# Side-chain replacements in a minibinder against a phospholipid transport protein

The target was the phospholipid transport system transporter-binding protein from Moraxellaceae.

Target sequence: MSNVATLTMQNTRLHLGGVVHFDNAEKVCQDGLELLKKSPNPLIVDMQALESSSSVVIAILLRWMRAANQAQQRLCIANMPDKLRAIVRVSGLTDAFSEVD

Starting binder sequence: GLRKPFREFLEIFRNAPLPDAADLLYLIIEVAIERFRGEERKELEKLRREFVRRIRKAKKDGASEEEIRKILRDFFRLLRDILGIRLDREELQ

Computed backbone of the complex, before any changes:
């Protein structure tokens, strides 16, 4: 039905929601990079609203993390789905993300 | 090193359904970009752009599952070559 991803800044959190997959990954990534330029420090990317996702989400987070680090901005992750957390673990990325509640 | 994480990725890649395999290769390339510098990083960033372009074009053109899988294998081999990782023949088939 819906293959729409959403990025919404609310209460100093960037909410990543909806459906993220290969076909929309580049657009989601670029939209987030633009929002990072106007974002608070620290920025919390909240994944609570994510309905369906694949490993490309982890790649997007890496790209956002890299950009944030270059701008000396702290980026933290909230509510990462267990499926994605498992991928992070097998990818050797366990220490790459700062998670918060 | 990078050889152990790459082998684990290869095992997951081989067992993934086709849509997940493309998403996984996207992640593998990004992980490589994160861990390399200089010439290799530039080559990996180029590979990511070409990979995305090639898969999008193939899907737009109505490519079959077999055609998409061939593209994935081709880019996996290119990635391996950039990383300088030697794999057994069986692991590549």
């Amino acid at each position: 039905m819906s293959n729409v991803a959403t990025l919404t800044m609310q209460n100093t959190r960037l909410h990543l929601g909806g459906v993220v997959h290969f076909d929309n990954a580049e657009k989601v990534c670029q939209d987030g990079l633009e929002l990072l330029k106007k974002s608070p420090n620290p920025l919390i990317v909240d994944m609570q609203a994510l309905e369906s996702s694949s490993s490309v989400v982890i790649a997007i987070l890496l790209r956002w993390m890299r950009a944030a680090n270059q701008a000396q901005q702290r980026l933290c992750i909230a509510n990462m789905p267990d499926k994605l957390r498992a991928i992070v673990r097998v990818s050797g990325l366990t220490d790459a993300f700062s998670e918060v509640d | 090193g990078l050889r152990k994480p790459f082998r684990e990725f290869l095992e997951i890649f081989r067992n993934a359904p086709l849509p997940d395999a493309a998403d996984l290769l996207y992640l593998i390339i990004e992980v490589a970009i994160e861990r390399f510098r200089g010439e290799e990083r530039k080559e990996l960033e180029k590979l990511r752009r070409e990979f995305v372009r090639r898969i999008r074009k193939a899907k737009k053109d109505g490519a079959s599952e077999e055609e998409i899988r061939k593209i994935l294998r081709d880019f996996f081999r290119l990635l391996r070559d950039i990383l300088g990782i030697r794999l057994d023949r069986e692991e590549l088939q």

Every structure and outcome described here came from computational prediction, and none was measured in an assay.

## Trial 1: D23S and L24F

Variant D23S/L24F was annotated as affinity-enhancing in the prediction, relative to the starting design. In binder helix 2, Ser23 kept the hydrogen bonds to target Ser54 and Ser55 but gave up the aspartate's contacts with target Phe22 and Val56. The larger Phe24 reached target Val90, as did binder Glu8, while binder Phe9 left target Ser91. Added nonpolar contact may have helped, although neither replacement was tested alone. The variant became the incumbent.

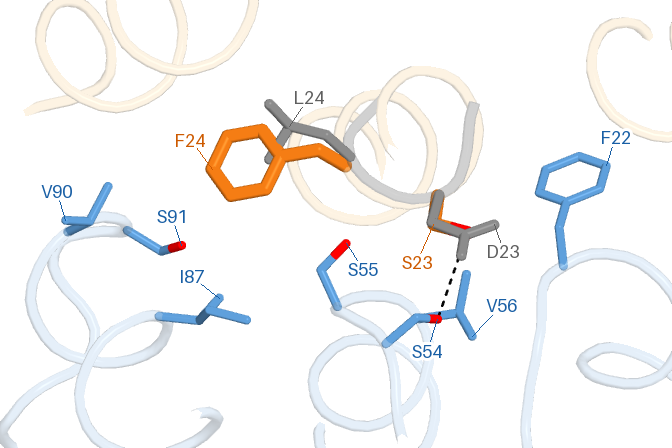
D23S and L24F, with old side chains gray, new ones orange and target residues, including Ser54, Ser55 and Val90, blue. Dashes in these pictures mark polar contacts in a single prediction; some don't hold up in repeat predictions, and the text doesn't count them.

## Trial 2: R48Q

According to the prediction, the R48Q variant bound the target better than the incumbent. Arg48, in binder helix 3, had placed a positive charge beside target Arg63 and Arg66. The neutral glutamine hydrogen-bonded to Arg63, which also gained a salt bridge with binder Glu30. Relief of repulsion plausibly outweighed the loss of hydrogen bonds to target Ser55 and Glu26 in this design. The replacement was kept.

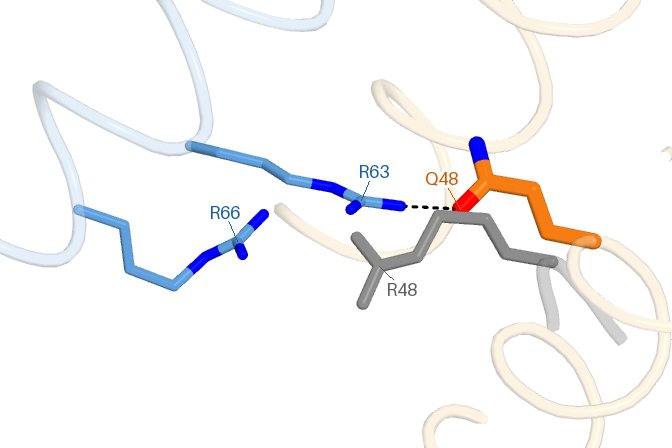
R48Q beside target Arg63 and Arg66.

## Trial 3: S23A, Y26R and F51M

Together, S23A, Y26R and F51M seemed to diminish predicted affinity greatly. The binder could not be placed reliably, so its new contacts were unknown. In the incumbent, Tyr26 lay against target Phe22, Val56 and Ala59 and hydrogen-bonded to target Arg63, while binder Phe51 also touched Phe22. Removing aromatic rings and adding positive charge there may have been costly. The set was discarded.

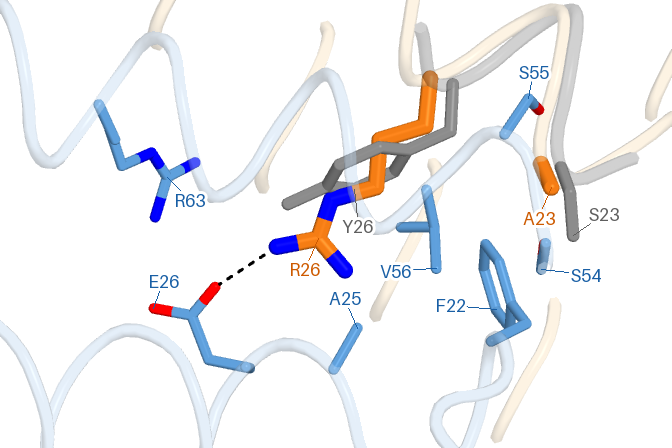
Y26R and S23A near target Phe22, Ser54, Val56 and Arg63.

## Trial 4: A22W and I33E

Variant A22W/I33E was computed to be strongly affinity-lowering and was dropped. No dependable binding arrangement emerged. In binder helix 2, Ala22 had rested on target Phe22, and Ile33 had only grazed target Arg66. Tryptophan may have been too bulky, or glutamate may have disturbed the binder's own packing.

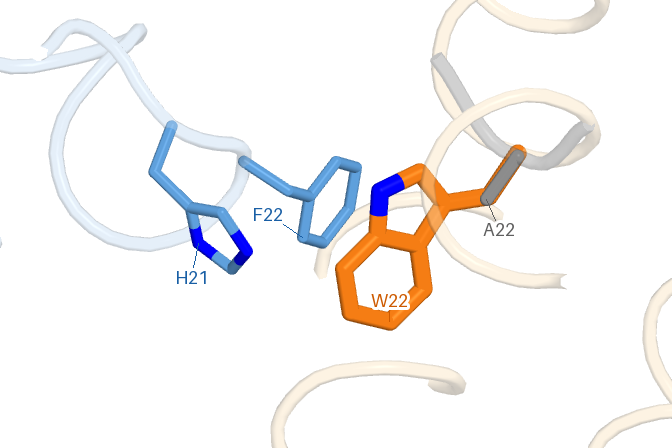
A22W beside target His21 and Phe22.

## Trial 5: R41F

The R41F variant was predicted to bind about as well as the incumbent. Arg41, in binder helix 3, had been near the like charge of target Arg66, whereas phenylalanine found no lasting target contact. Removing this charge apparently offered little, and Arg41 stayed.

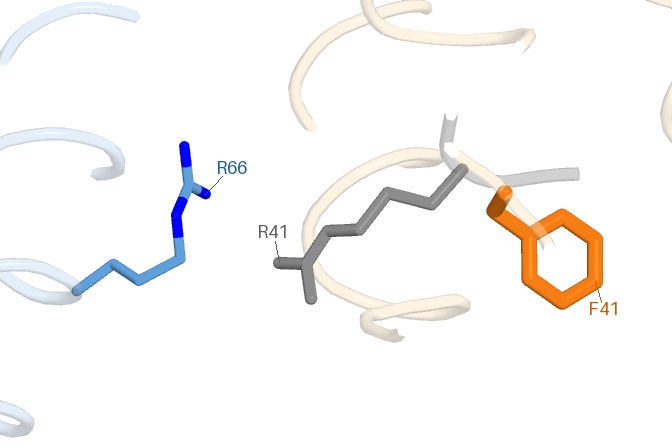
R41F near target Arg66.

## Trial 6: E8N, A22I and S23A

The combination of E8N, A22I and S23A seemed to enhance modelled affinity. In binder helix 1, Asn8 hydrogen-bonded to the backbone of target Val90, a residue the glutamate had simply leaned against. Binder Ile22 maintained the contact with target Phe22, and Ala23 traded a hydrogen bond to target Ser54 for packing against target Ser55. Binder Phe24 and Leu27 both gained contact with target Ser91. This suggested a closer fit, though no single replacement could be credited. All three entered the incumbent.

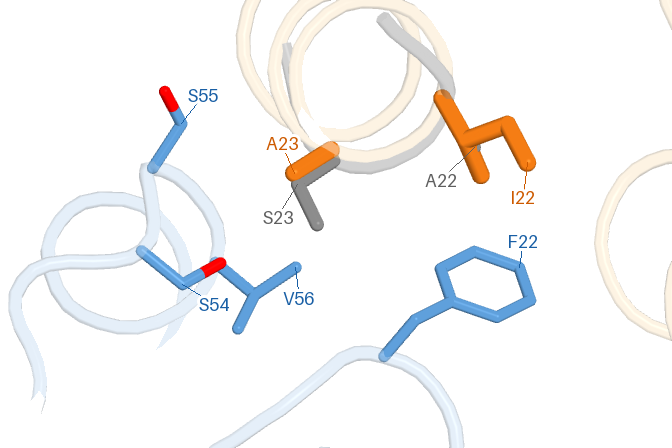
S23A and A22I with target Phe22, Ser54, Ser55 and Val56.

## Trial 7: Q48R

Variant Q48R was annotated as roughly affinity-preserving by the prediction. The restored arginine lay against target Arg63 and near Arg66, and binder Glu30 lost its salt bridge to Arg63. Binder Tyr26 gained contact with target Ala25. The earlier advantage of glutamine therefore appeared to depend on the surrounding sequence. Gln48 was retained.

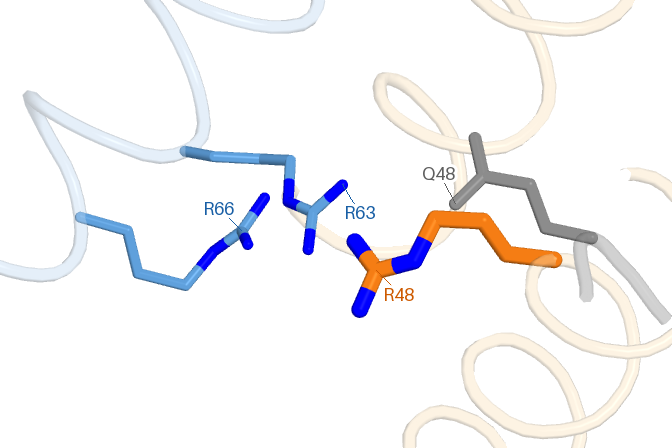
Q48R beside target Arg63 and Arg66.

## Trial 8: R56K

According to the prediction, the R56K variant bound much as the incumbent did. Either side chain, in binder helix 3, only brushed target Phe22 and Asp23, so a swap that conserved charge probably had little to disturb. It was not adopted.

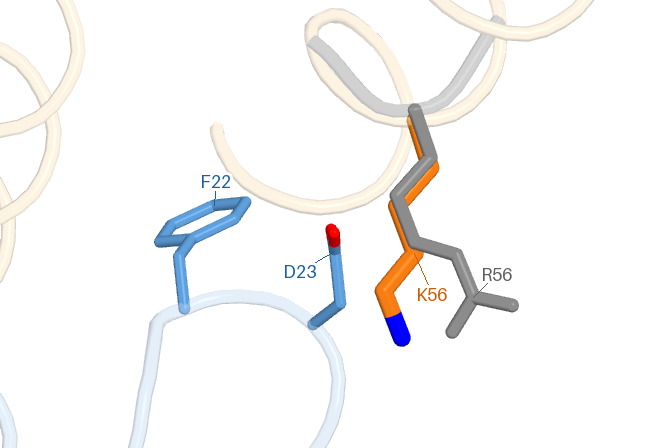
R56K near target Phe22 and Asp23.

## Trial 9: F24Q

F24Q seemed to diminish computed affinity. Glutamine formed hydrogen bonds with target Ser55, but the ring's packing against target Val90 and Ser91 disappeared. Binder Leu27 also lost touch with target Ser55 and Ser91. The new polar contacts apparently did not repay the lost packing, and Phe24 stayed.

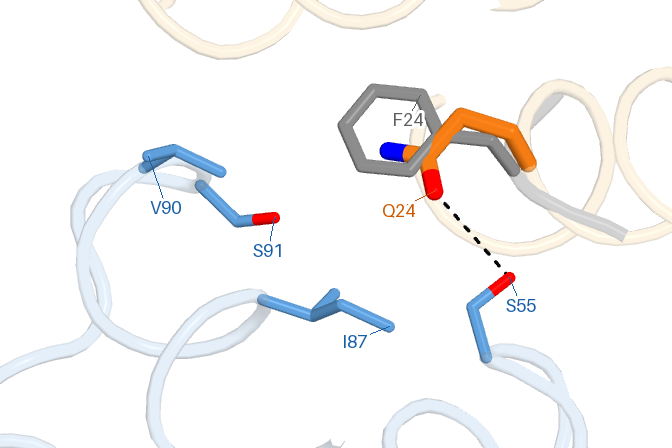
F24Q among target Ser55, Ile87, Val90 and Ser91.

## Trial 10: P5I

Variant P5I was predicted to be affinity-lowering. In binder helix 1, isoleucine kept the proline's contact with target Ser91 and extended to Gly92. However, binder Phe24 came away from target Val90 and Ser91, suggesting that the larger side chain shifted how helix 2 sat. Pro5 was retained.

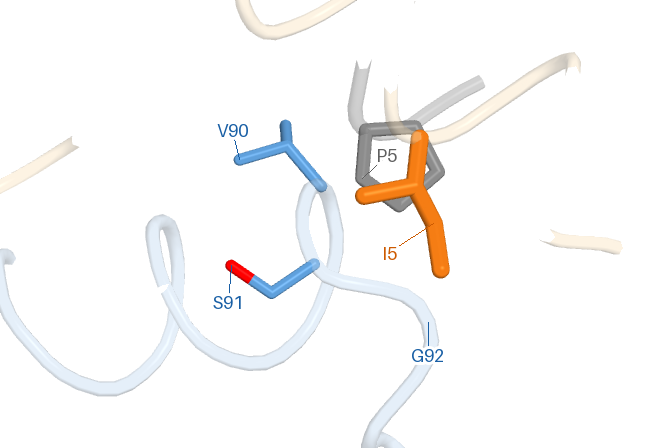
P5I beside target Val90, Ser91 and Gly92.

## Trial 11: Q48R and R56K

In the prediction, the Q48R/R56K variant bound essentially no differently from the incumbent. Binder Arg48 again approached target Arg63 and Arg66, and binder Glu30 again lost its bridge to Arg63. Binder Lys56 skimmed target Asp23, while binder Tyr26 and Val52 reached target Ala25 and Glu26, respectively. Neutral together as they had been apart, neither replacement was kept.

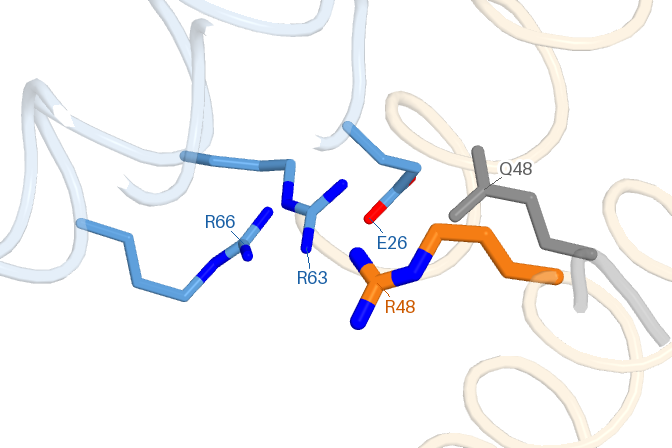
Q48R with target Glu26, Arg63 and Arg66.

## Trial 12: A23Q and E34K

A23Q with E34K seemed to diminish predicted affinity sharply, leaving no trustworthy model of the complex. Binder Ala23 had fitted against target Ser55, where glutamine may have lacked room. Binder Glu34 had formed a salt bridge with target Arg66, which lysine would be expected to repel. Either could have been responsible, and both were rejected.

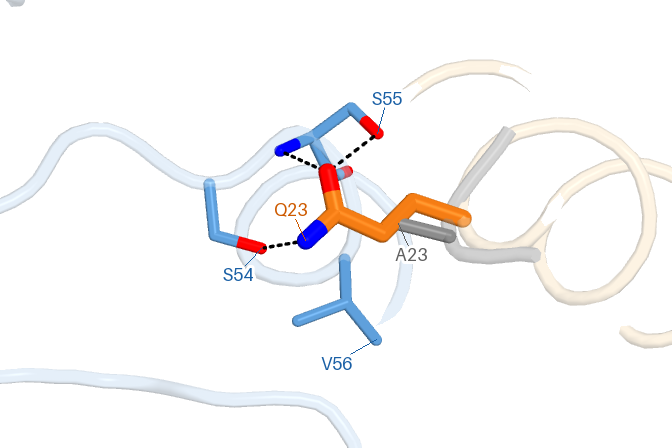
A23Q beside target Ser54, Ser55 and Val56.

## Trial 13: R14L, L18V and A23S

Variant R14L/L18V/A23S was computationally annotated as strongly affinity-lowering. Binder positions 14 and 18 had no persistent target contact before or after. Ser23 recovered hydrogen bonds to target Ser54 and Ser55, but binder Phe24 left target Val90 and Ser91, and binder Leu27 also left Ser91. Serine may have favored a different seating, although effects of the other replacements on the binder's fold could not be excluded. The incumbent stood.

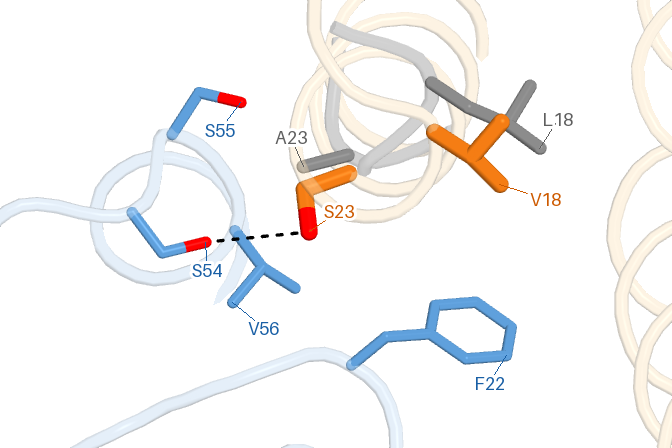
A23S and L18V with target Phe22, Ser54, Ser55 and Val56.

## Trial 14: F9L, R35Y and Q48R

According to the prediction, the F9L/R35Y/Q48R variant bound far worse than the incumbent. Binder Leu9 gained contact with target Ser91 as binder Phe24 lost its hold on Val90 and Ser91. Tyr35, in binder helix 2, scarcely reached target Gly92, whose backbone the arginine had hydrogen-bonded. Binder Arg48 again met target Arg63 and Arg66, but it had been tolerated alone, so suspicion fell on the other two replacements. None was carried forward.

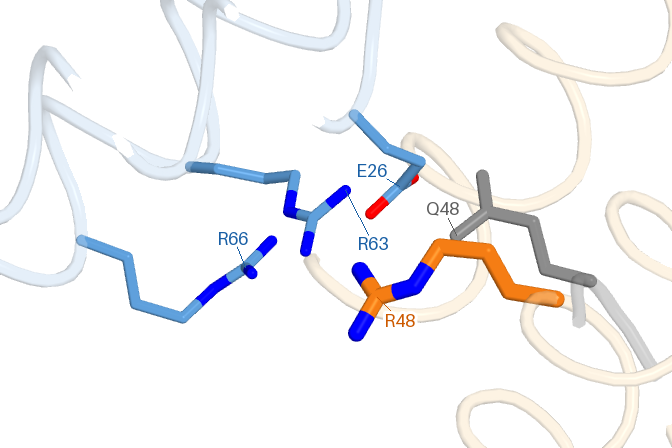
Q48R near target Glu26, Arg63 and Arg66.

## Trial 15: Y26N and E30T

Y26N with E30T seemed to reduce modelled affinity greatly. Of the tyrosine's target partners, Asn26 retained only Phe22, losing the packing against Val56 and Ala59 and the hydrogen bonds to Glu26 and Arg63. Binder Thr30 still touched target Ala59 and Leu62 but could not form salt bridges with Arg63 and Arg66. The shorter side chains probably sacrificed both surface coverage and charge pairing. The pair was discarded.

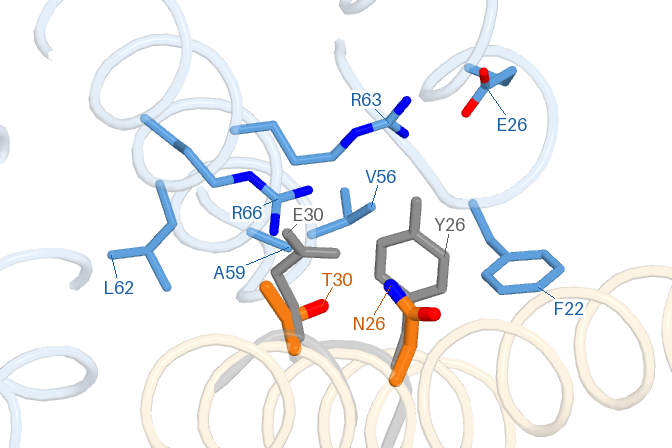
Y26N and E30T facing target Phe22, Val56, Ala59, Arg63 and Arg66.

## Trial 16: E30M and F51T

Variant E30M/F51T was predicted to be severely affinity-lowering, and its position on the target was uncertain. Methionine removed the charge that had paired with target Arg63 and Arg66, while threonine removed a ring that had met target Phe22. Both losses could have contributed, and the incumbent remained.

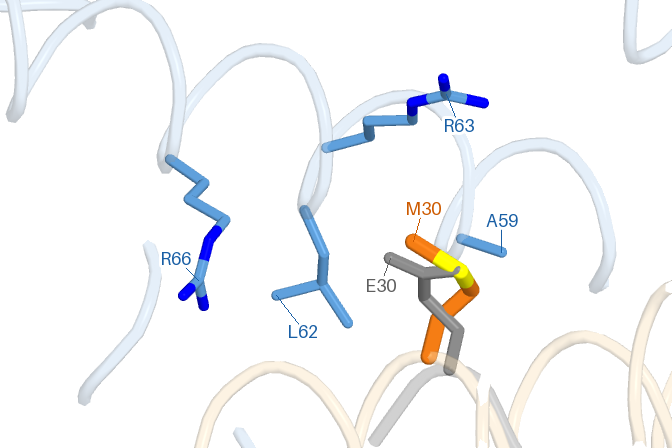
E30M with target Ala59, Leu62, Arg63 and Arg66.

## Trial 17: F24L and I55V

The F24L/I55V variant was computed to bind far worse than the incumbent. Binder Leu24 made a backbone hydrogen bond to target Ser55 but lacked the ring's contacts with Val90 and Ser91. In binder helix 3, Val55 still touched target Phe22, although Phe51 no longer did. Hydrophobic character alone appeared insufficient when these side chains shrank together. Neither replacement was kept.

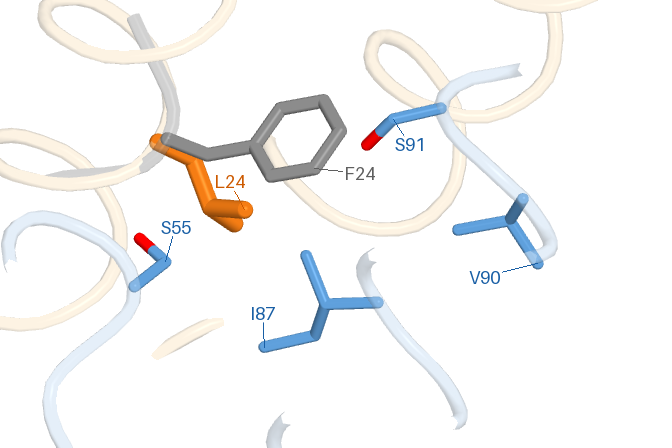
F24L among target Ser55, Ile87, Val90 and Ser91.

## Trial 18: R35Y

R35Y alone seemed to diminish predicted affinity greatly. Tyrosine lost the hydrogen bond to the backbone of target Gly92 and found no stable partner, while binder Phe24 and Leu27 withdrew from target Ser91. Arginine's long, hydrogen-donating side chain probably secured this edge of the interface, and its loss may have accounted for much of the result in trial 14. Arg35 stayed.

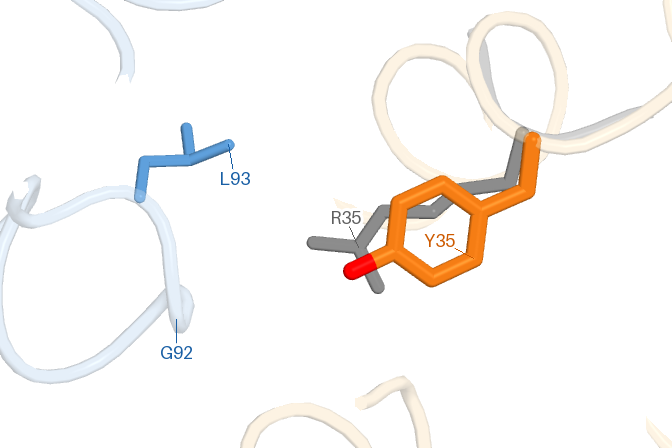
R35Y near target Gly92 and Leu93.

## The final design

The best design was the incumbent from trial 6, carrying E8N, A22I, D23A (by way of serine), L24F and R48Q. It was predicted to bind far better than the starting design, and its interface was modelled with confidence.

Final binder sequence: GLRKPFRNFLEIFRNAPLPDAIAFLYLIIEVAIERFRGEERKELEKLQREFVRRIRKAKKDGASEEEIRKILRDFFRLLRDILGIRLDREELQ

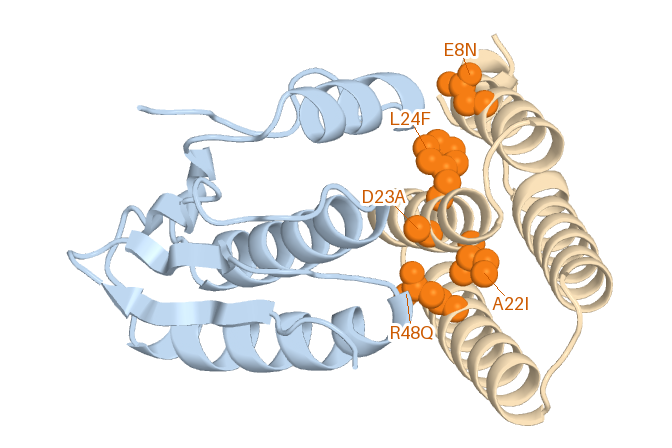
The final complex, with the target pale blue, the binder pale orange and side chains that differ from the start as orange spheres.

## What the target wants from a binder

The predictions favored an interface carried by binder helix 2. It placed an aromatic Phe24 against target Val90 and Ser91, Tyr26 across target Phe22, Val56 and Ala59, and a nonpolar Leu27 against target Ile58 and Ala59. A small alanine at binder position 23 accompanied this fit, while hydrophobic binder residues 22, 51, 52 and 55 gathered around target Phe22.

Around that core, the favored design offered acidic Glu30 and Glu34 to the target's Arg63/Arg66 patch, and hydrogen bonds from Arg35 and Asn8 to the target backbone at Gly92 and Val90. A neutral glutamine at binder position 48 helped in one setting and made little difference later, and positions 41 and 56 tolerated the replacements tried.

Single replacements argued against tyrosine at binder position 35, glutamine at 24 and isoleucine at 5. Combined replacements warned, less specifically, against shrinking binder Tyr26 or Phe51, removing the acidic side chains, or placing tryptophan at 22 or glutamine at 23. Designs that gained hydrogen bonds to target Ser55 while losing the packing at Val90 and Ser91 were consistently predicted to bind worse.